# An antibody Fv at the helical face of an anti-sigma factor antagonist

The target, an anti-sigma factor antagonist from Actinomycetes or possibly one domain of it, had the sequence: MIFRVLSGTSPARPGEVPVVQVTGELDFHNAARLREALVAIHVDSGKGLVLDLSELTYCDSTGITVLIGVHQRAEAAGGRLVLAAMNTELSRTFAMIGLDQIFSTEPSVEGAVERLESAG

The starting antibody Fv had the sequence: VH: QVQLQQPGAELVKPGASVKMSCKASGYTEDIVRDTWVKQRPGQGLEWIGDILSLIGLTNYNEKFKSKATLTVDTSSSTAYMQLRSLTSEDSAVYYCARLEIRFDKFLEEIDYWGQGTSVTVSS VL: DIVLTQSPVSLAVSLGQRATISCRASESIDPDLPGQFYWYQQKPGQAPKLLIYRTSNLQSGIPARFSGSGSRTDFTLTIHPVEADDVATYYCQQRNGRGKTFGGGTKLEIK

Modelled complex:
């Protein structure tokens, strides 16, 4: 069980969409680390945030609560959270709960970034 | 282990509204979705809508969008459904049900049902 | 909206034999897409009880003589061997995260 949060693209430039990779299992033990990492990345540009979930293998209810909080924060800043590259099983779980009505998703990180850049 | 408690019967007049409760006893920590189902006498099951208790997100059957309003009070573990502008076609048993999804490595679905509230609309 | 058509409407089966209940969806239920298939049992005067979730998974406490199978548009509940306690109406249900539909029900009786 290895949990990592990696910033794929530095959010340092104004107008660029921040991309954060979440790897391993997002659960009760590590949800606070994701929350803290996302504060440090500073999502105030109004462009939103991409979470690269390509290496995420598991997410429990605590992890989902963190994702909902990030979604709400991005919307409050005038942007949007996009979840990129979720595996099939995780996507199915999210849809069964109804979270696909809340979260924007894209099959690839590139598509997620393009979506946010074109929306303004 | 989880039990959903519903009032047994409601007698109401046409044109009125009724608000019925679904109180969960026993403790649940997982994400839950509370669902409401209608069943007229001698007929099948009809989905009204559901509500995700974590954030209050609702989904309604289009047929019931103007008829029903779903809410939750998480502090009391109680879901509510209000039916408005009642007619004789609203006379039915109304069930609440709760889907719990346990997010462990085995991912289980657990489905609890109340015993239903019998609503009779008569003048 | 997805329409679920159950067949037969009623079924009489001898004790110990096999009961087969079919449910056809008007649109494909793909396991790789939002949407899943469920089976319920309802006895008179009682709330429905979940038997099978996600097509073929047996709910805890349900006897192994109940099984579910199917894919896309065609789904089946099988009861073998049928016992007296199985007299009930059975409903299929699909869920797609935004909505749910039930089939019309199949009444099972002992011959």
């Amino acid at each position: 069980m290895i949990f990592r949060v990696l910033s794929g693209t530095s959010p340092a430039r104004p107008g660029e969409v921040p991309v954060v990779q979440v790897t391993g299992e997002l659960d009760f033990h590590n949800a606070a680390r994701l929350r803290e990492a996302l504060v440090a990345i500073h999502v105030d540009s109004g462009k939103g945030l991409v979470l690269d979930l390509s290496e995420l293998t598991y997410c429990d209810s605590t992890g989902i609560t963190v994702l909902i909080g990030v979604h709400q924060r991005a919307e409050a800043a005038g942007g949007r959270l996009v979840l990129a590259a979720m595996n099939t099983e995780l996507s199915r779980t999210f849809a069964m709960i109804g979270l696909d009505q809340i979260f924007s998703t894209e099959p690839s990180v590139e598509g997620a970034v393009e979506r946010l850049e074109s929306a303004g | 282990q989880v039990q959903l408690q519903q009032p047994g019967a409601e007698l109401v007049k046409p044109g009125a509204s009724v608000k019925m409760s679904c109180k969960a006893s026993g403790y649940t920590e997982d994400i839950v979705r509370d669902t409401w189902v209608k069943q007229r006498p001698g007929q099948g099951l009809e989905w009204i809508g559901d509500i995700l208790s974590l954030i209050g997100l609702t989904n309604y059957n289009e047929k019931f969008k103007s008829k029903a309003t779903l809410t939750v009070d998480t502090s009391s573990s109680t879901a509510y459904m209000q039916l408005r502008s009642l007619t004789s076609e609203d006379s039915a048993v109304y069930y609440c049900a709760r889907l719990e999804i346990r997010f462990d490595k085995f991912l289980e679905e657990i489905d609890y049902w109340g015993q239903g509230t019998s609503v009779t609309v008569s003048s | 909206d997805i329409v679920l058509t159950q067949s037969p409407v009623s079924l009489a089966v001898s004790l110990g034999q096999r009961a087969t209940i079919s449910c056809r969806a008007s649109e494909s239920i793909d396991p790789d897409l939002p949407g899943q298939f469920y089976w319920y049992q309802q006895k008179p005067g009682q709330a429905p009880k979940l038997l099978i979730y996600r097509t073929s998974n047996l709910q805890s406490g349900i006897p192994a003589r109940f099984s579910g199978s199917g894919s896309r548009t065609d789904f089946t509940l099988t009861i073998h061997p049928v016992e007296a306690d199985d007299v009930a109406t059975y409903y299929c249900q699909q869920r797609n995260g935004r909505g749910k539909t039930f089939g019309g029900g199949t009444k099972l009786e002992i011959k």

The site was a largely helical surface on which the target's hydrophobic I64, I68, M96, I97 and I102 lay among polar residues such as S61, T65, R92 and Q101. All structures and binding effects described here came from prediction, and none was measured. Each chain is numbered sequentially, and binder residues are marked heavy-chain or light-chain, while unmarked residues belong to the target.

## Contacts with M96, R92 and the isoleucines

The first mutant combined heavy-chain E109W with light-chain R54P and G97R, and it scored below the starting design. Heavy-chain E109 and light-chain R54 had both rested against M96, so two neighbors of that methionine changed shape at once. The mutant could not be placed reliably on the target, leaving the cause unresolved.

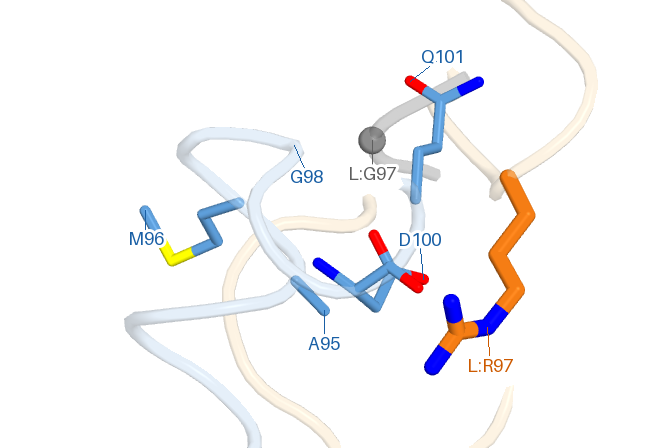
Light-chain G97R, laid onto the earlier pose near A95, M96 and Q101, with the old side chain gray, the new one orange and target residues blue. Each close-up shows one of several predicted models, with close polar atoms joined by dashes; some don't hold up in repeat predictions, and the text doesn't count them.

Heavy-chain E109V with light-chain D32Y and G97S also ranked lower. Light-chain D32 had formed a salt bridge with R92, which a neutral tyrosine could not reproduce. That loss may have mattered, as might replacing the flexible glycine, but the binding geometry was again uncertain.

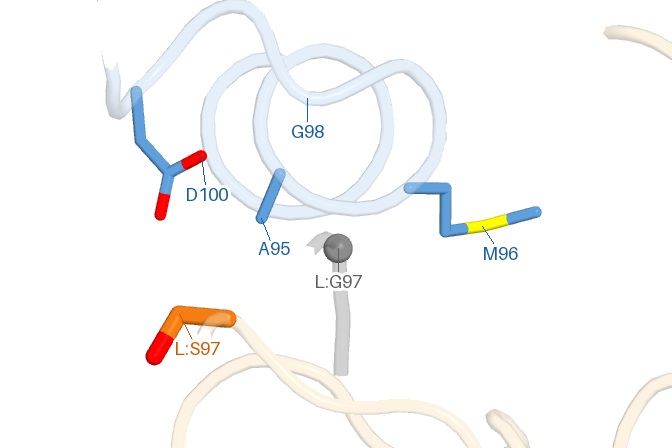
Light-chain G97S, laid onto the earlier pose near A95, M96, G98 and D100.

Pairing heavy-chain L57F and F103Y was predicted to diminish binding. The leucine had lain against Q101 and I102, while the phenylalanine touched D60, S61, I64, T93 and I97 and hydrogen-bonded to Y58 through its backbone. A hydroxyl might have fitted poorly there, although no dependable pose emerged to test the idea.

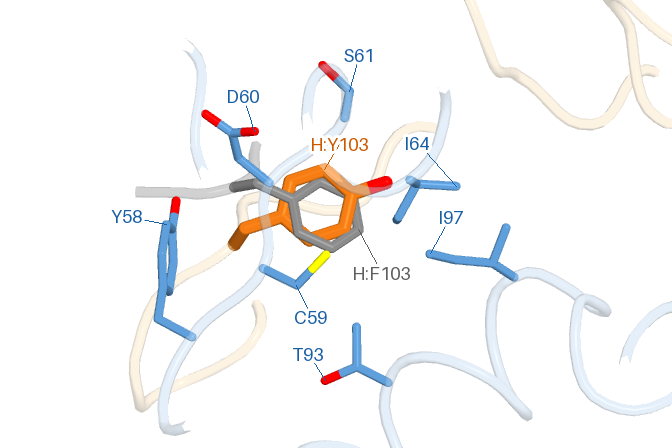
Heavy-chain F103Y among Y58, D60, S61, I64, T93 and I97.

## Positions within CDR-H3 and CDR-L1

Heavy-chain F106G, made alone, scored far above the starting design and became the best design so far. Neither residue held a stable contact with the target, and heavy-chain E109 lost its packing against M96, so contacts did not explain the gain. Glycine may have allowed CDR-H3 a more suitable conformation. All later mutants carried this change.

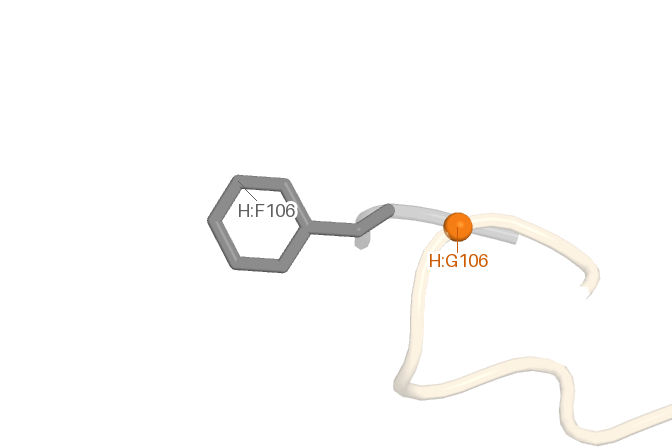
Heavy-chain F106G, with no target residue close enough to be drawn.

Light-chain Q36D, also made alone, was far inferior by the score. The glutamine had no persistent target contact, and the mutant had no well-defined pose. The new charge might have disturbed the neighboring loops in this background, but the contacts offered no explanation.

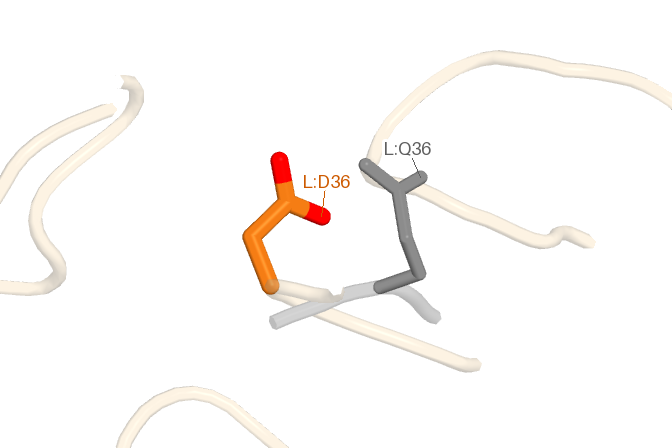
Light-chain Q36D, with no target residue within drawing range.

## The surface from I68 to I97 and I102

With heavy-chain R33V and I55V, the design ranked far lower. The arginine's hydrogen bond to the I97 backbone gave way to nonpolar contact with I97, and the shortened heavy-chain residue 55 moved from I102 to I68. Heavy-chain F103 also lost I97, while new contacts formed with E89, R92 and M96, suggesting that the binder had shifted.

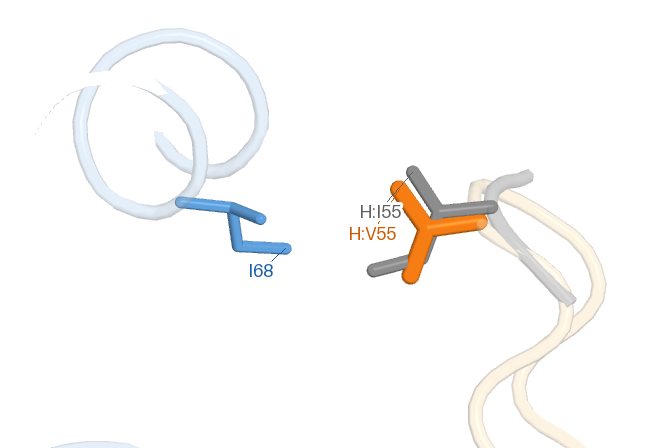
Heavy-chain I55V beside I68, with the old binder laid onto the new pose.

Heavy-chain L52F together with light-chain G97Y scored below the best design so far. The phenylalanine packed against I68, L99 and I102, where leucine had only grazed the last two, and the tyrosine made a backbone hydrogen bond with Q101. However, heavy-chain N59 lost its own bond to Q101. The added bulk may have displaced a useful interaction.

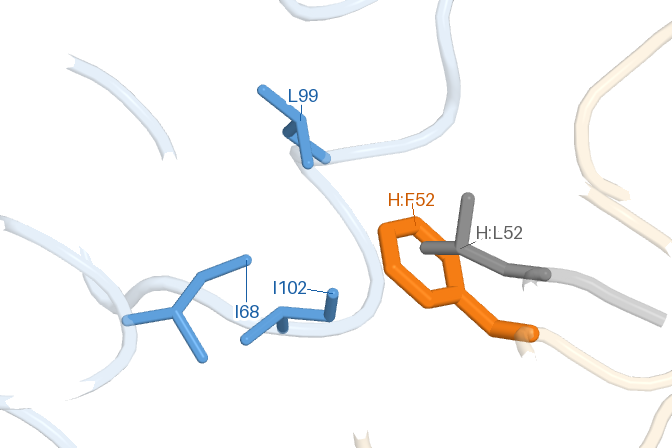
Heavy-chain L52F next to I68, L99 and I102.

A mutant bearing heavy-chain R33I and F103Y and light-chain L33V was predicted to diminish binding greatly. Isoleucine could not donate the arginine's hydrogen bond to I97, and tyrosine again put a hydroxyl on the ring adjoining I64 and I97. Without a trustworthy pose, the three effects could not be separated.

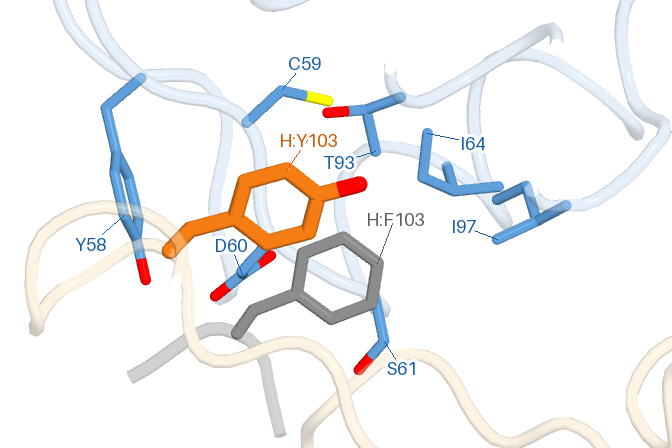
Heavy-chain F103Y shown with D60, S61, I64, T93 and I97.

## The margins at M96 and Q101

Heavy-chain E109M and light-chain L33E together ranked lower. The methionine packed against M96, which glutamate had by then only brushed, but light-chain R54 lost that contact. The new light-chain glutamate formed no lasting interaction with R92, so placing an opposite charge nearby had not sufficed to make a salt bridge.

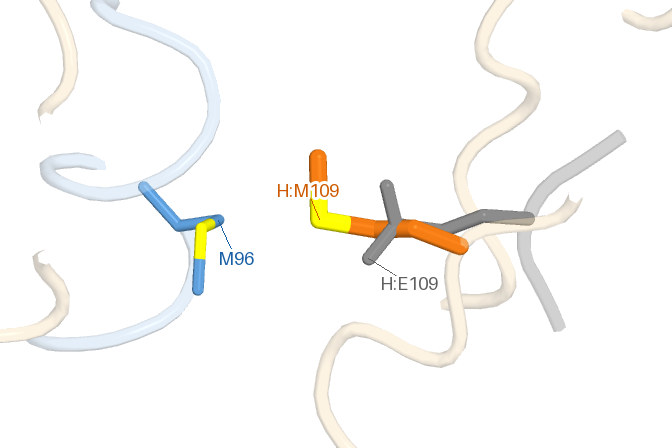
Heavy-chain E109M beside M96.

The combination of heavy-chain L57A and N59R with light-chain D32E was inferior by the score. Alanine gave up most of the leucine's contact with Q101 and I102, and arginine leaned on Q101 without the asparagine's hydrogen bond. The glutamate made no stable contact. Weaker packing and hydrogen bonding around Q101 plausibly accounted for the decline.

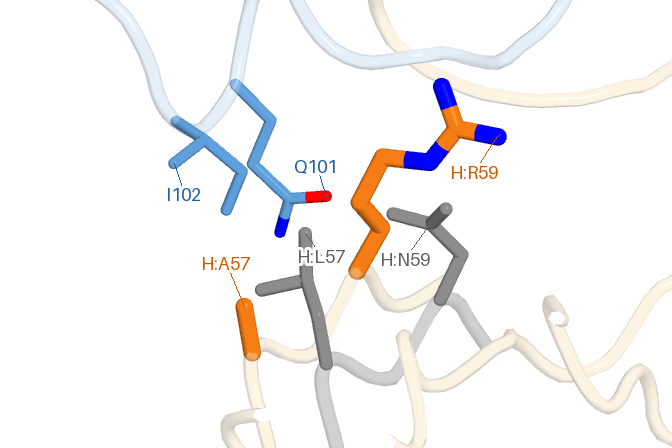
Heavy-chain L57A and N59R facing Q101 and I102.

Heavy-chain R33K and D34Y, joined by light-chain R98P, scored far below the best design so far. Lysine kept the positive charge but scarcely reached I97, losing the hydrogen bond, and tyrosine made no consistent contact. Both light-chain residue 98 and heavy-chain L57 came away from Q101. A new contact between heavy-chain L107 and M96 apparently did not compensate.

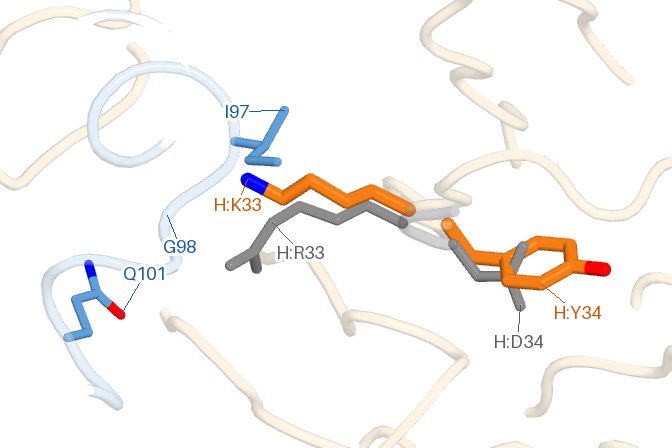
Heavy-chain R33K and D34Y near I97, G98 and Q101.

## The heavy chain across T65, I97 and Q101

Heavy-chain D30E, I55V and I101F were jointly predicted to boost binding, and all three were carried forward. Glutamate, one methylene longer than an aspartate that had only skimmed S61, reached T65 and formed a hydrogen bond. Valine touched both I68 and I102, phenylalanine kept the contact with I97, and heavy-chain L107 settled against M96. No single change could be credited, but valine was evidently tolerable here, unlike in its earlier pairing with heavy-chain R33V.

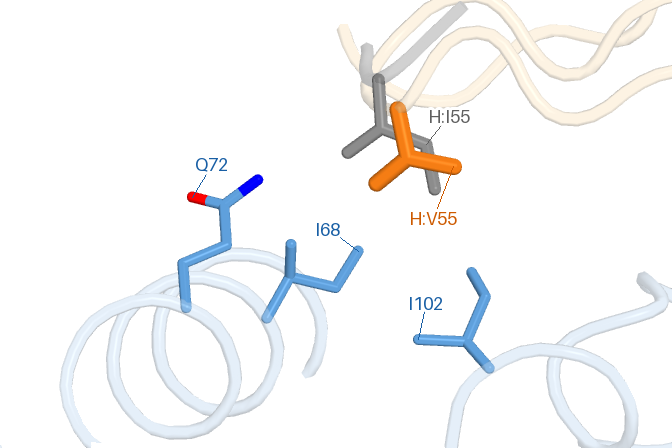
Heavy-chain I55V with I68, Q72 and I102.

Heavy-chain R33S with light-chain R54L scored about level with this new best design and was not retained. The two arginines' contacts with I97 and M96 disappeared, as did the hydrogen bonds from heavy-chain E30 and N59. Meanwhile, heavy-chain L52 packed against I97 and the light-chain G97 backbone bonded to Q101. These gains may have offset the losses, and neither arginine appeared indispensable in this background.

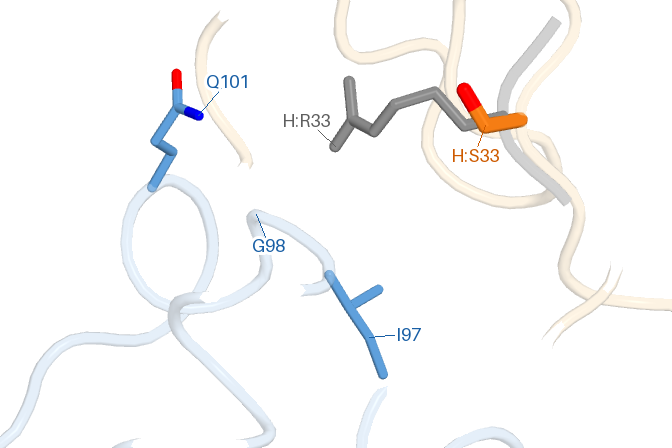
Heavy-chain R33S near I97, G98 and Q101.

Introducing heavy-chain L52R and N59R gave a mutant that ranked far lower. The leucine had sat at the edge of I97, L99 and I102, and the asparagine had hydrogen-bonded to Q101. Two long, charged side chains were probably hard to accommodate beside this mostly nonpolar patch, although the mutant's placement was too uncertain to confirm it.

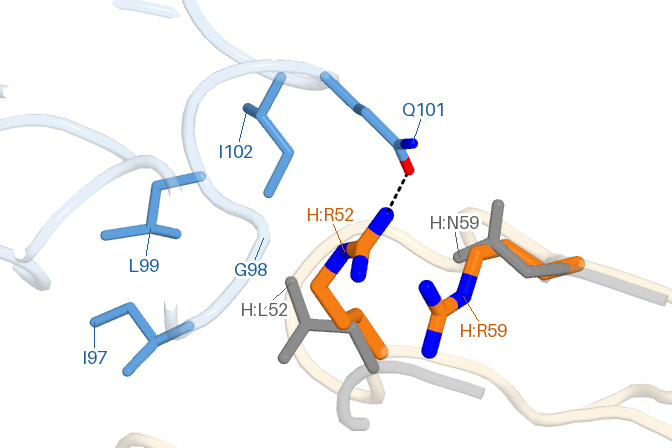
Heavy-chain L52R and N59R near I97, L99, Q101 and I102.

## Contacts with T65, I68 and R92

Heavy-chain L54I with light-chain R95K was superior by the score, and both changes entered the best design so far. Isoleucine packed against T65 and I68 just as leucine had, and neither light-chain residue engaged the target steadily. The contacts therefore did not explain the improvement, which might have come from a finer fit or better loop support.

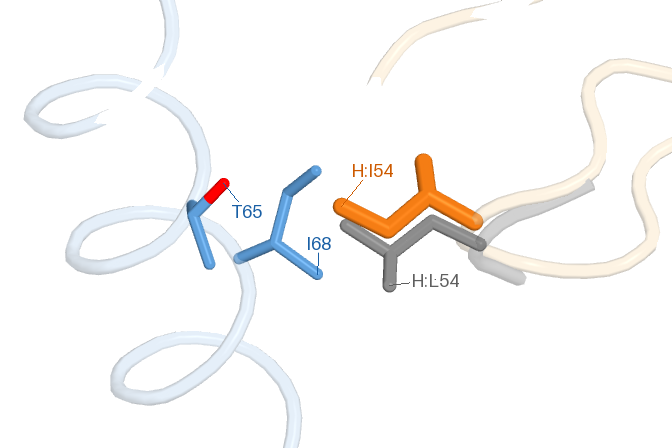
Heavy-chain L54I against T65 and I68.

Light-chain L33P and Q36D left the ranking essentially unchanged and were not kept. The proline stayed clear of the target, but the aspartate formed a salt bridge with R92, and light-chain R98 formed another with D100. Light-chain R54 lost M96. The aspartate's earlier penalty thus seemed to depend on context, while two new ion pairs brought no net gain.

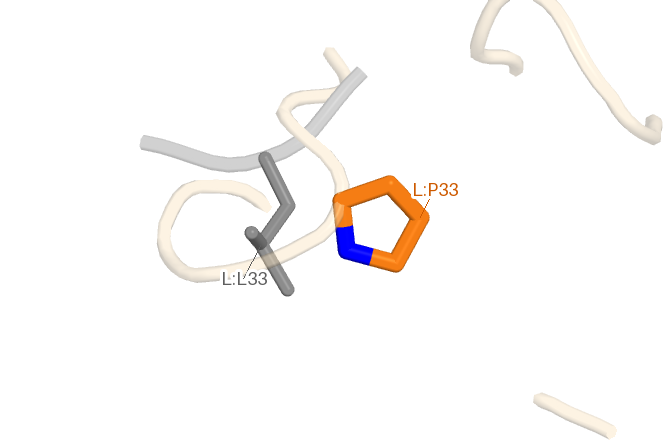
Light-chain L33P, with no target residue near enough to appear.

Heavy-chain L52E and I54Y were predicted to diminish binding sharply. Glutamate brought a charge against hydrophobic I102. Tyrosine kept I68 and made a backbone hydrogen bond with Q72 but no longer packed against T65. Heavy-chain E30 also lost its bond to T65, and heavy-chain V55 slid from I68 to Q72. A poorly solvated charge, an oversized ring or both could have been responsible.

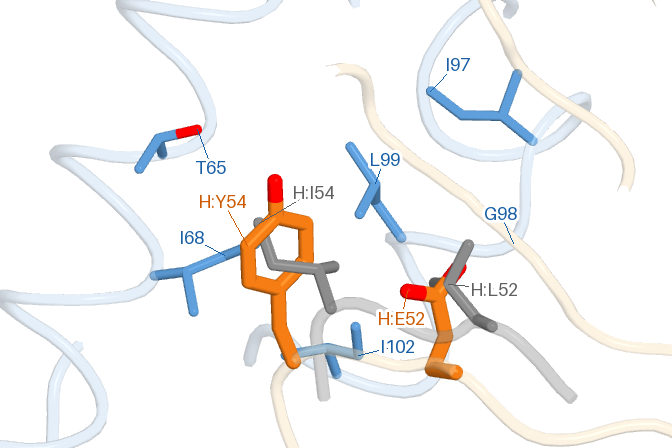
Heavy-chain I54Y and L52E with T65, I68, I97, L99 and I102.

## The interface as a whole

The best design overall carried heavy-chain D30E, L54I, I55V, I101F and F106G with light-chain R95K. It ranked far higher than the starting design, and its interface was predicted with moderate confidence.

Its sequence was: VH: QVQLQQPGAELVKPGASVKMSCKASGYTEEIVRDTWVKQRPGQGLEWIGDILSIVGLTNYNEKFKSKATLTVDTSSSTAYMQLRSLTSEDSAVYYCARLEFRFDKGLEEIDYWGQGTSVTVSS VL: DIVLTQSPVSLAVSLGQRATISCRASESIDPDLPGQFYWYQQKPGQAPKLLIYRTSNLQSGIPARFSGSGSRTDFTLTIHPVEADDVATYYCQQKNGRGKTFGGGTKLEIK

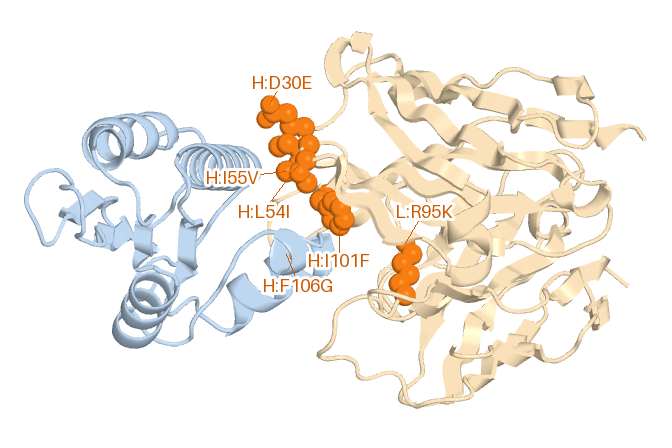
The final complex, with the target pale blue, the binder pale orange and the side chains that differ from the start as orange spheres.

The predictions favored an interface carried mainly by the heavy chain. Branched aliphatic side chains at heavy-chain positions 31, 54 and 55 covered I64, I68 and I102, while heavy-chain F101, F103 and L107 gathered around I97 and its neighbors. Heavy-chain E30 and N59 supplied hydrogen bonds to T65 and Q101, with heavy-chain L57 packing against the latter. Heavy-chain R33 bonded to the I97 backbone and light-chain R54 lay against M96, though these two could be replaced together without a clear cost. The only gain traceable to one change came from glycine at heavy-chain position 106, which had no stable target contact.

The predictions disfavored charged or aromatic replacements for heavy-chain L52, tyrosine at heavy-chain 54 or 103, arginine at heavy-chain 59, and valine, isoleucine or lysine at heavy-chain 33, although each was tested only alongside other changes. Overall, they favored closely fitted nonpolar side chains edged by hydrogen bonds over additional salt bridges at the periphery.